User: What surface does this minibinder cover on its target, a DCC1-like thiol-disulfide oxidoreductase family protein from Ottowia thiooxydans?

Target: MKDVTIKFPLTLYYDASCRFCNAEMTNLMLRNTEGRLRFINCADSGFIGGPAPREALMRAIHGVDAQ

Starting binder: MANIARKAINFFYIMQAYFQAEVDEDDPEEAIEDYKAFKNMFISRFNKFLEEMGDDDPEERKELEEVKKEILKEFEEELKELKKKAEEKKKGGG

Reply: The binder's first two helices cover a hydrophobic patch that includes the target's Phe20, Met25, Leu28 and Ile61, bordered by charged residues such as Asp15, Glu24, Arg31 and Arg36. All structures and binding changes here are computed predictions, not measurements.

User: What does F19M do in the binder's first helix?

Reply: Phe19 has no stable contact with the target, and the design is predicted to bind about as well as before. Methionine finds no partner either, which probably explains the indifference. The starting sequence remains the working design.

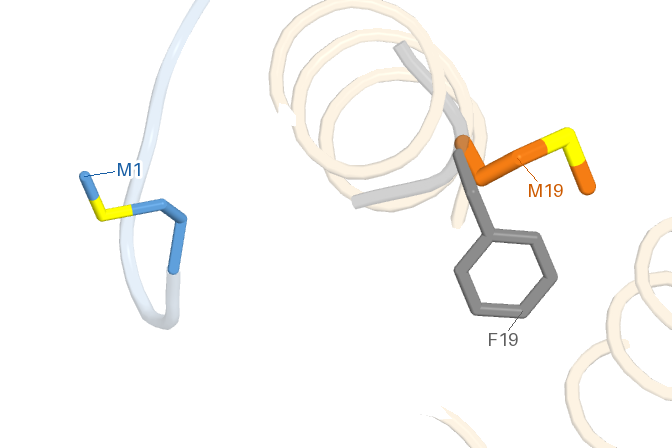
F19M near the target's Met1, with the old side chain gray, the new one orange and target residues blue, as in all close-ups. Throughout, dashed lines are the polar contacts of just the one model drawn; some don't hold up in repeat predictions, and the text doesn't count them.

User: What about F11N, A21V, E22W and R45L together?

Reply: The binder's Phe11 lies against the target's Phe20, Glu24, Met25, Leu28 and Ile61. Ala21 touches target Ile6, Glu22 pairs with Arg36, and Arg45 contacts Ala23, Glu24 and Asn27. This design is predicted to bind far more weakly and is dropped. It has no reliable placement on the target, so new contacts cannot be read. A polar asparagine in the hydrophobic patch is a plausible cause, but any of the four could contribute.

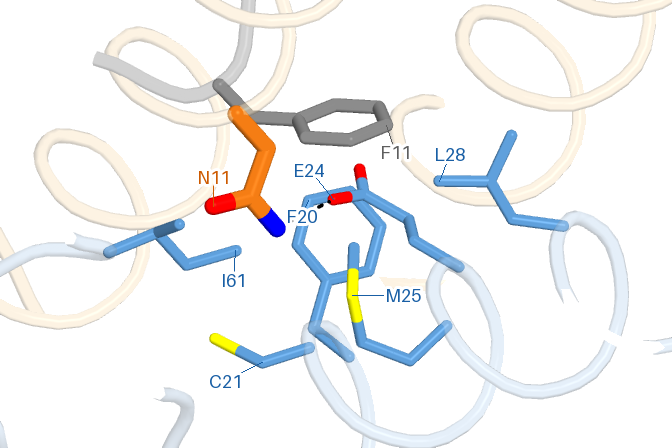
F11N with the target's Phe20, Cys21, Glu24, Met25, Leu28 and Ile61.

User: And N10S, F38D, M41F and R45N?

Reply: Binder Asn10 touches target Ala60 and hydrogen-bonds to Ile61's backbone, Phe38 has no steady partner, Met41 rests on Arg31, and Arg45 forms a salt bridge with Glu24. The combination is predicted to bind much more tightly and becomes the working design.

The binder shifts. Its Ser10 keeps the backbone bond, Asp38 bonds to target Asn27 and pairs with Arg31, Phe41 covers Ala23, Glu24 and Asn27, and Asn45 hydrogen-bonds to Glu24 and Phe20's backbone. The second helix seems better matched to the target's polar groups, though no single substitution can take the credit.

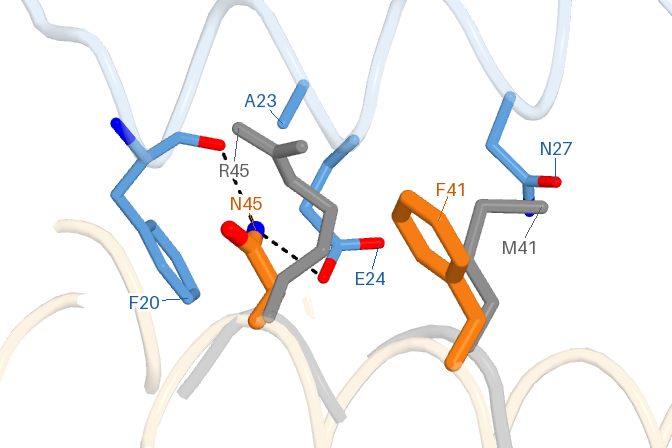
R45N and M41F with the target's Phe20, Ala23, Glu24 and Asn27, the old binder overlaid on the new pose.

User: What happens with E78T in the third helix?

Reply: Binder Glu78 lies away from the target. Predicted binding is essentially unchanged, and threonine makes no contact either, so the working design keeps glutamate.

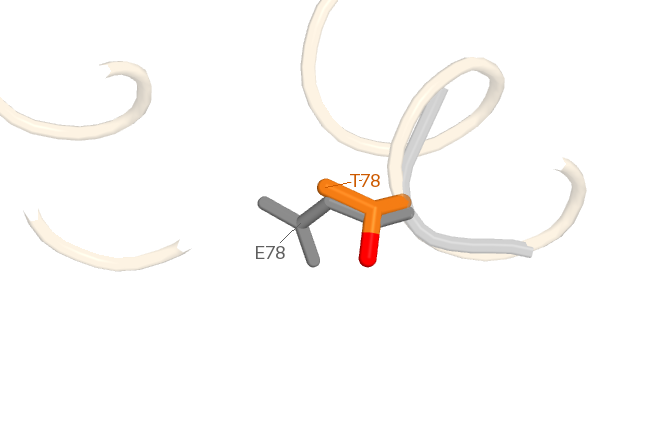
E78T, with no target residue close enough to draw.

User: How does F11L alone fare?

Reply: The binder's Phe11 now sits against target Glu24, Met25, Leu28 and Ile61. With leucine, the design is predicted to bind far worse, so Phe11 stays. Leucine touches target Phe20, Cys21, Glu24 and Ile61 but loses Met25 and Leu28. Hydrophobicity alone seems insufficient, and the site probably needs the ring's reach and flat shape.

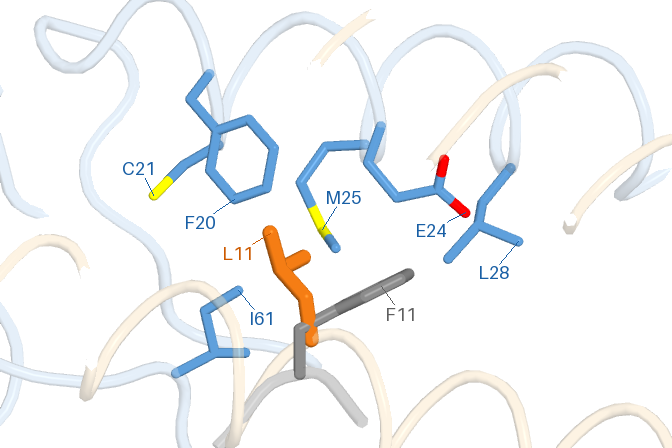
F11L among the target's Phe20, Cys21, Glu24, Met25, Leu28 and Ile61.

User: What about E22L?

Reply: Binder Glu22 forms a salt bridge with target Arg36. This design is predicted to bind better, and Leu22 joins the working design. Leucine lies against the target's Phe8 and Arg36. Nonpolar packing may be worth more than the lost charge pair, especially as binder Asp26 already pairs with that arginine.

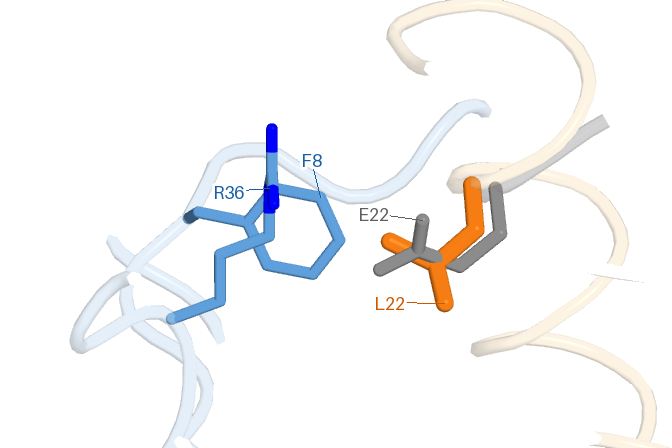
E22L beside the target's Phe8 and Arg36.

User: And N3D with F49M?

Reply: Binder Asn3 only grazes target Arg59, and Phe49 has no lasting contact in this pose. The pair is predicted to bind about equally well and is not kept. Aspartate still just brushes the arginine and methionine finds no partner, consistent with both positions being peripheral.

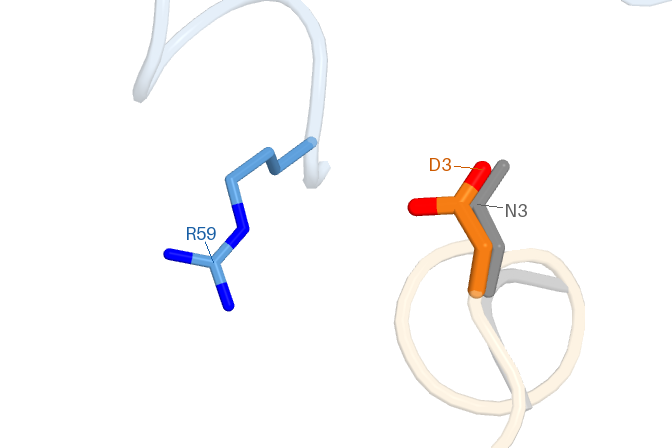
N3D near the target's Arg59.

User: What does F46L do?

Reply: The binder's Phe46 leans on target Phe20. The design is predicted to bind more weakly, so phenylalanine stays. Leucine reaches the same residue, but perhaps covers its ring less well. Binder Leu22 also loses its contact with target Phe8.

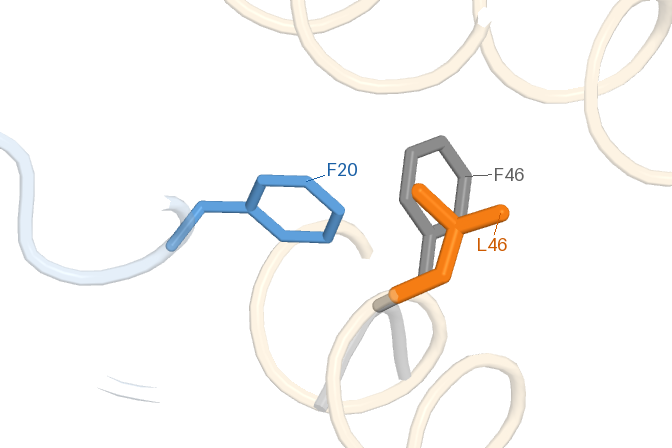
F46L beside the target's Phe20.

User: How about A17E with A37F?

Reply: Binder Ala17 touches target Ile6, while Ala37 hardly reaches Arg31. Together the substitutions are predicted to bind more tightly, and both enter the working design. Glu17 keeps the Ile6 contact, and Phe37 settles against Arg31. Aromatic rings often pack well on arginine, though this pair does not separate the two effects.

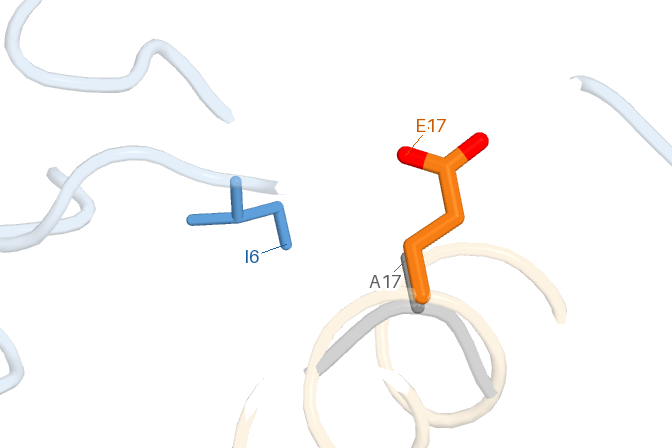
A17E beside the target's Ile6.

User: What if N3D comes with A8M?

Reply: Binder Asn3 skims target Arg59, and Ala8 touches Phe20. The resulting design is predicted to bind better, so both are carried forward. Asp3 remains marginal, while Met8 lies against target Phe20. A longer, flexible side chain may cover that ring more fully, but A8M never appears alone, so its share is uncertain.

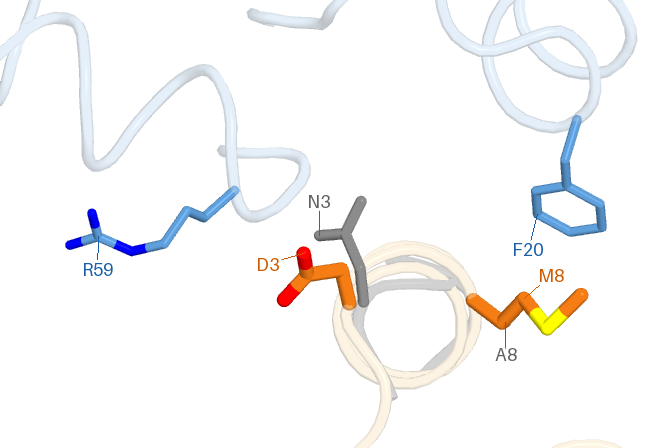
A8M and N3D with the target's Phe20 and Arg59.

User: And I4L?

Reply: Binder Ile4 also rests on target Phe20. With leucine the design is predicted to bind worse, and Ile4 is retained. Leucine touches the same ring, so the contacts do not explain the loss.

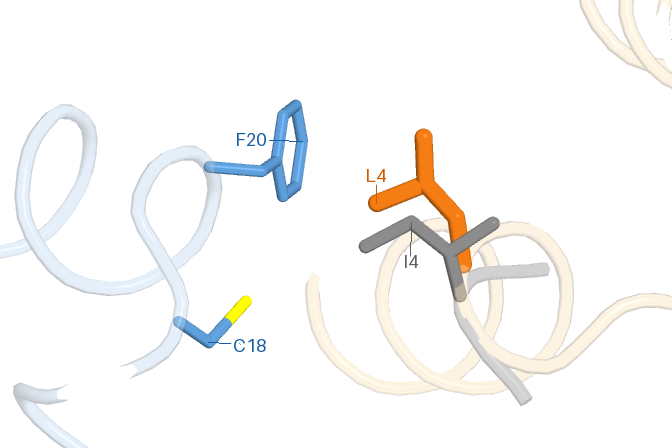
I4L near the target's Cys18 and Phe20.

User: What do F19Y and F42H do together?

Reply: Binder Phe19 has no steady partner, while Phe42 sits against target Phe20. This design is predicted to bind much more weakly and is set aside. Tyr19 scarcely reaches target Arg31, and His42 trades the Phe20 contact for a hydrogen bond to Glu24. Losing nonpolar cover on the ring may be costly, though the tyrosine could contribute.

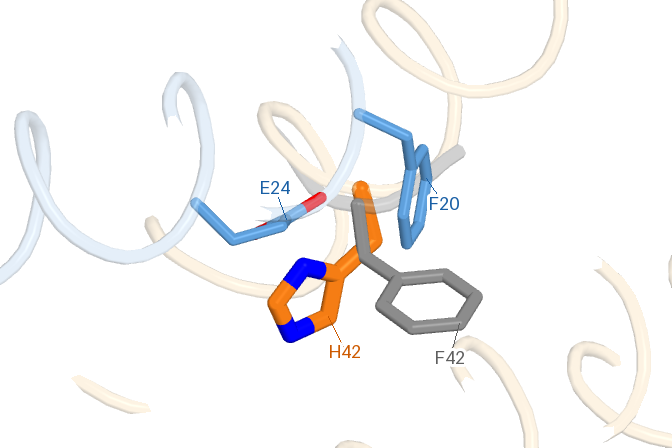
F42H with the target's Phe20 and Glu24.

User: What about K7P, Y18W, E25F and E52V?

Reply: Binder Lys7 pairs with target Asp15, bonds to Met58's backbone and touches Cys18, Cys21 and Arg59. Tyr18 contacts target Phe8 and Leu37, Glu25 touches Phe8, and Glu52 pairs with Arg19. The design is predicted to bind far worse, and none is kept.

The binder adopts a different pose. Its Pro7 meets target Gly63 and Val64, Trp18 lies on Leu28, Arg31, Asn32 and Leu37, Val52 meets Ala56 and Arg59, and Phe25 has no partner. Two salt bridges vanish and proline may distort the helix, but these causes cannot be separated.

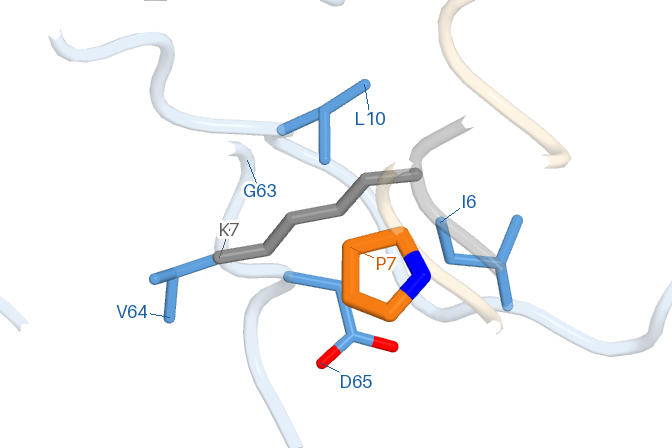
K7P with the target's Ile6, Leu10, Gly63, Val64 and Asp65, the old binder overlaid on the new pose.

User: How does M8Y fare?

Reply: Binder Met8 lies against target Phe20. With tyrosine the design is predicted to bind far more weakly, so methionine stays. Tyr8 still touches that ring, but binder Ala21 and Glu25 lose their contacts with target Ile6 and Phe8, while a few others form. The rigid, bulkier side chain may change how the helix sits.

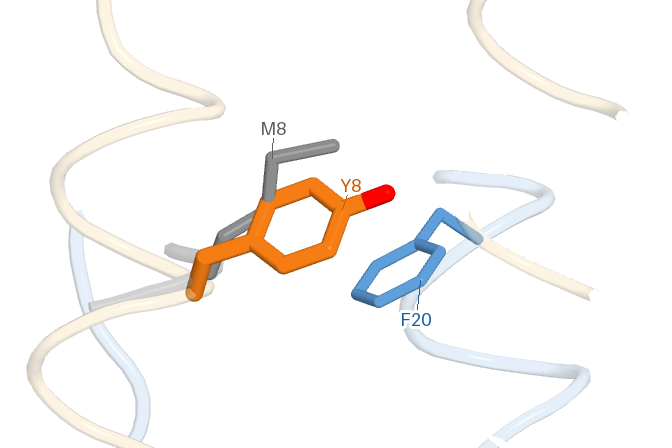
M8Y beside the target's Phe20.

User: And F11H, F37G, D38L and F46V?

Reply: Binder Phe11 fills the hydrophobic patch, Phe37 lies on target Arg31, Asp38 engages Asn27 and Arg31, and Phe46 now only brushes Phe20. This combination is predicted to bind much worse and is discarded. His11 touches target Phe20, Cys21, Met25 and Ile61 but misses Glu24 and Leu28. Gly37 hardly reaches Arg31, Leu38 packs against Leu28 and Arg31 without the polar bonds, and Val46 touches Phe20. Lost packing and lost charge pairing may both matter.

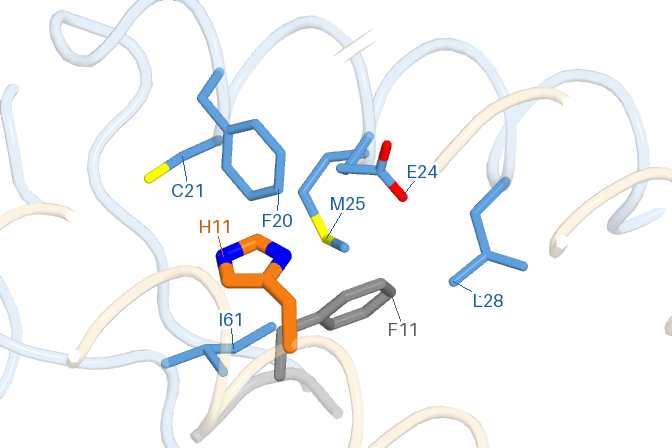
F11H among the target's Phe20, Cys21, Glu24, Met25, Leu28 and Ile61.

User: What does F37N do alone?

Reply: The binder's Phe37 rests on target Arg31. The design is predicted to bind more weakly, so the ring stays. Asparagine only grazes the arginine, as alanine and glycine do, suggesting that this position benefits from a side chain large enough to cover it.

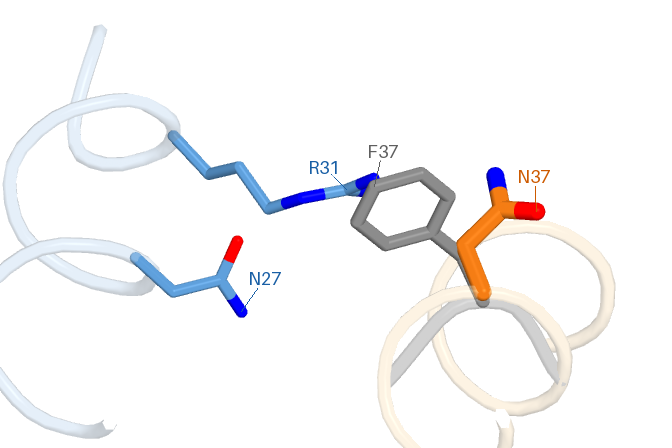
F37N near the target's Asn27 and Arg31.

User: What about D34F with D38W?

Reply: Both binder aspartates form salt bridges with target Arg31, and Asp38 also bonds to Asn27. The pair is predicted to bind worse and is not adopted. Phe34 lies against target Arg31, and Trp38 hydrogen-bonds to Glu24. These contacts apparently fail to make up for removing both negative charges beside the arginine.

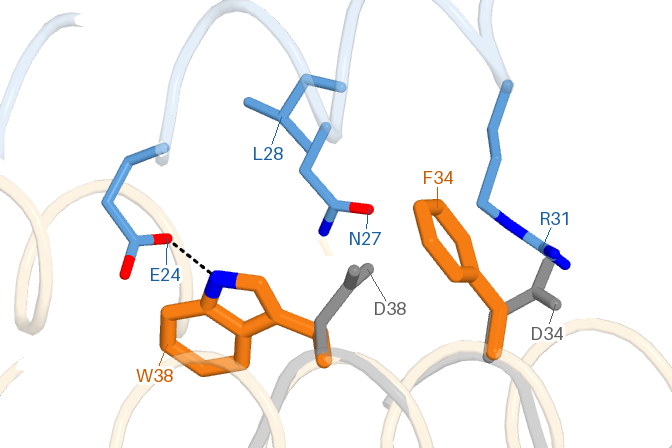
D38W and D34F with the target's Glu24, Asn27, Leu28 and Arg31.

User: Which design is best overall, and what does this target want?

Reply: The best is the working design carrying N3D, A8M, N10S, A17E, E22L, A37F, F38D, M41F and R45N. It is predicted to bind far more tightly than the start, with a confidently modelled interface.

Its sequence: MADIARKMISFFYIMQEYFQALVDEDDPEEAIEDYKFDKNFFISNFNKFLEEMGDDDPEERKELEEVKKEILKEFEEELKELKKKAEEKKKGGG

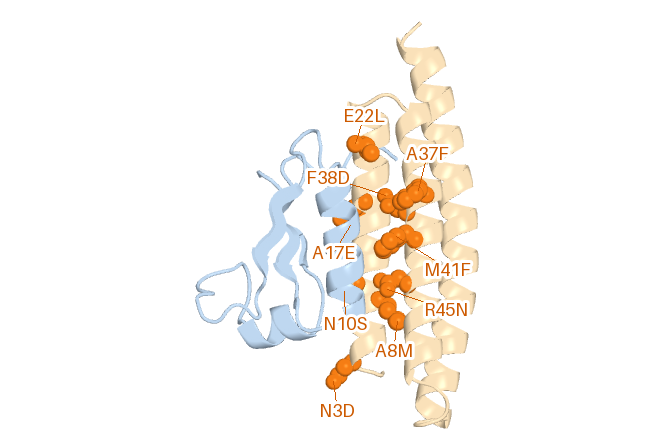
The whole final complex, with the target pale blue, the binder pale orange and side chains that differ from the start as orange spheres.

The predictions favor phenylalanine at binder position 11, spanning the target's Met25, Leu28 and Ile61. Around target Phe20 they favor specific nonpolar shapes: the binder's Ile4, Met8, Phe42 and Phe46. At target Arg31 they favor a ring at binder position 37 with aspartates at 34 and 38, while beside Arg36 leucine is preferred to glutamate at 22.

Binder Ser10, Phe41 and Asn45 add hydrogen bonds and packing, and Lys7 and Glu52 pair with target Asp15 and Arg19, though these are only assessed in groups. The predictions argue against smaller or polar side chains at binder positions 11 and 37, tyrosine at 8, leucine at 4 or 46, and removing both acids beside target Arg31.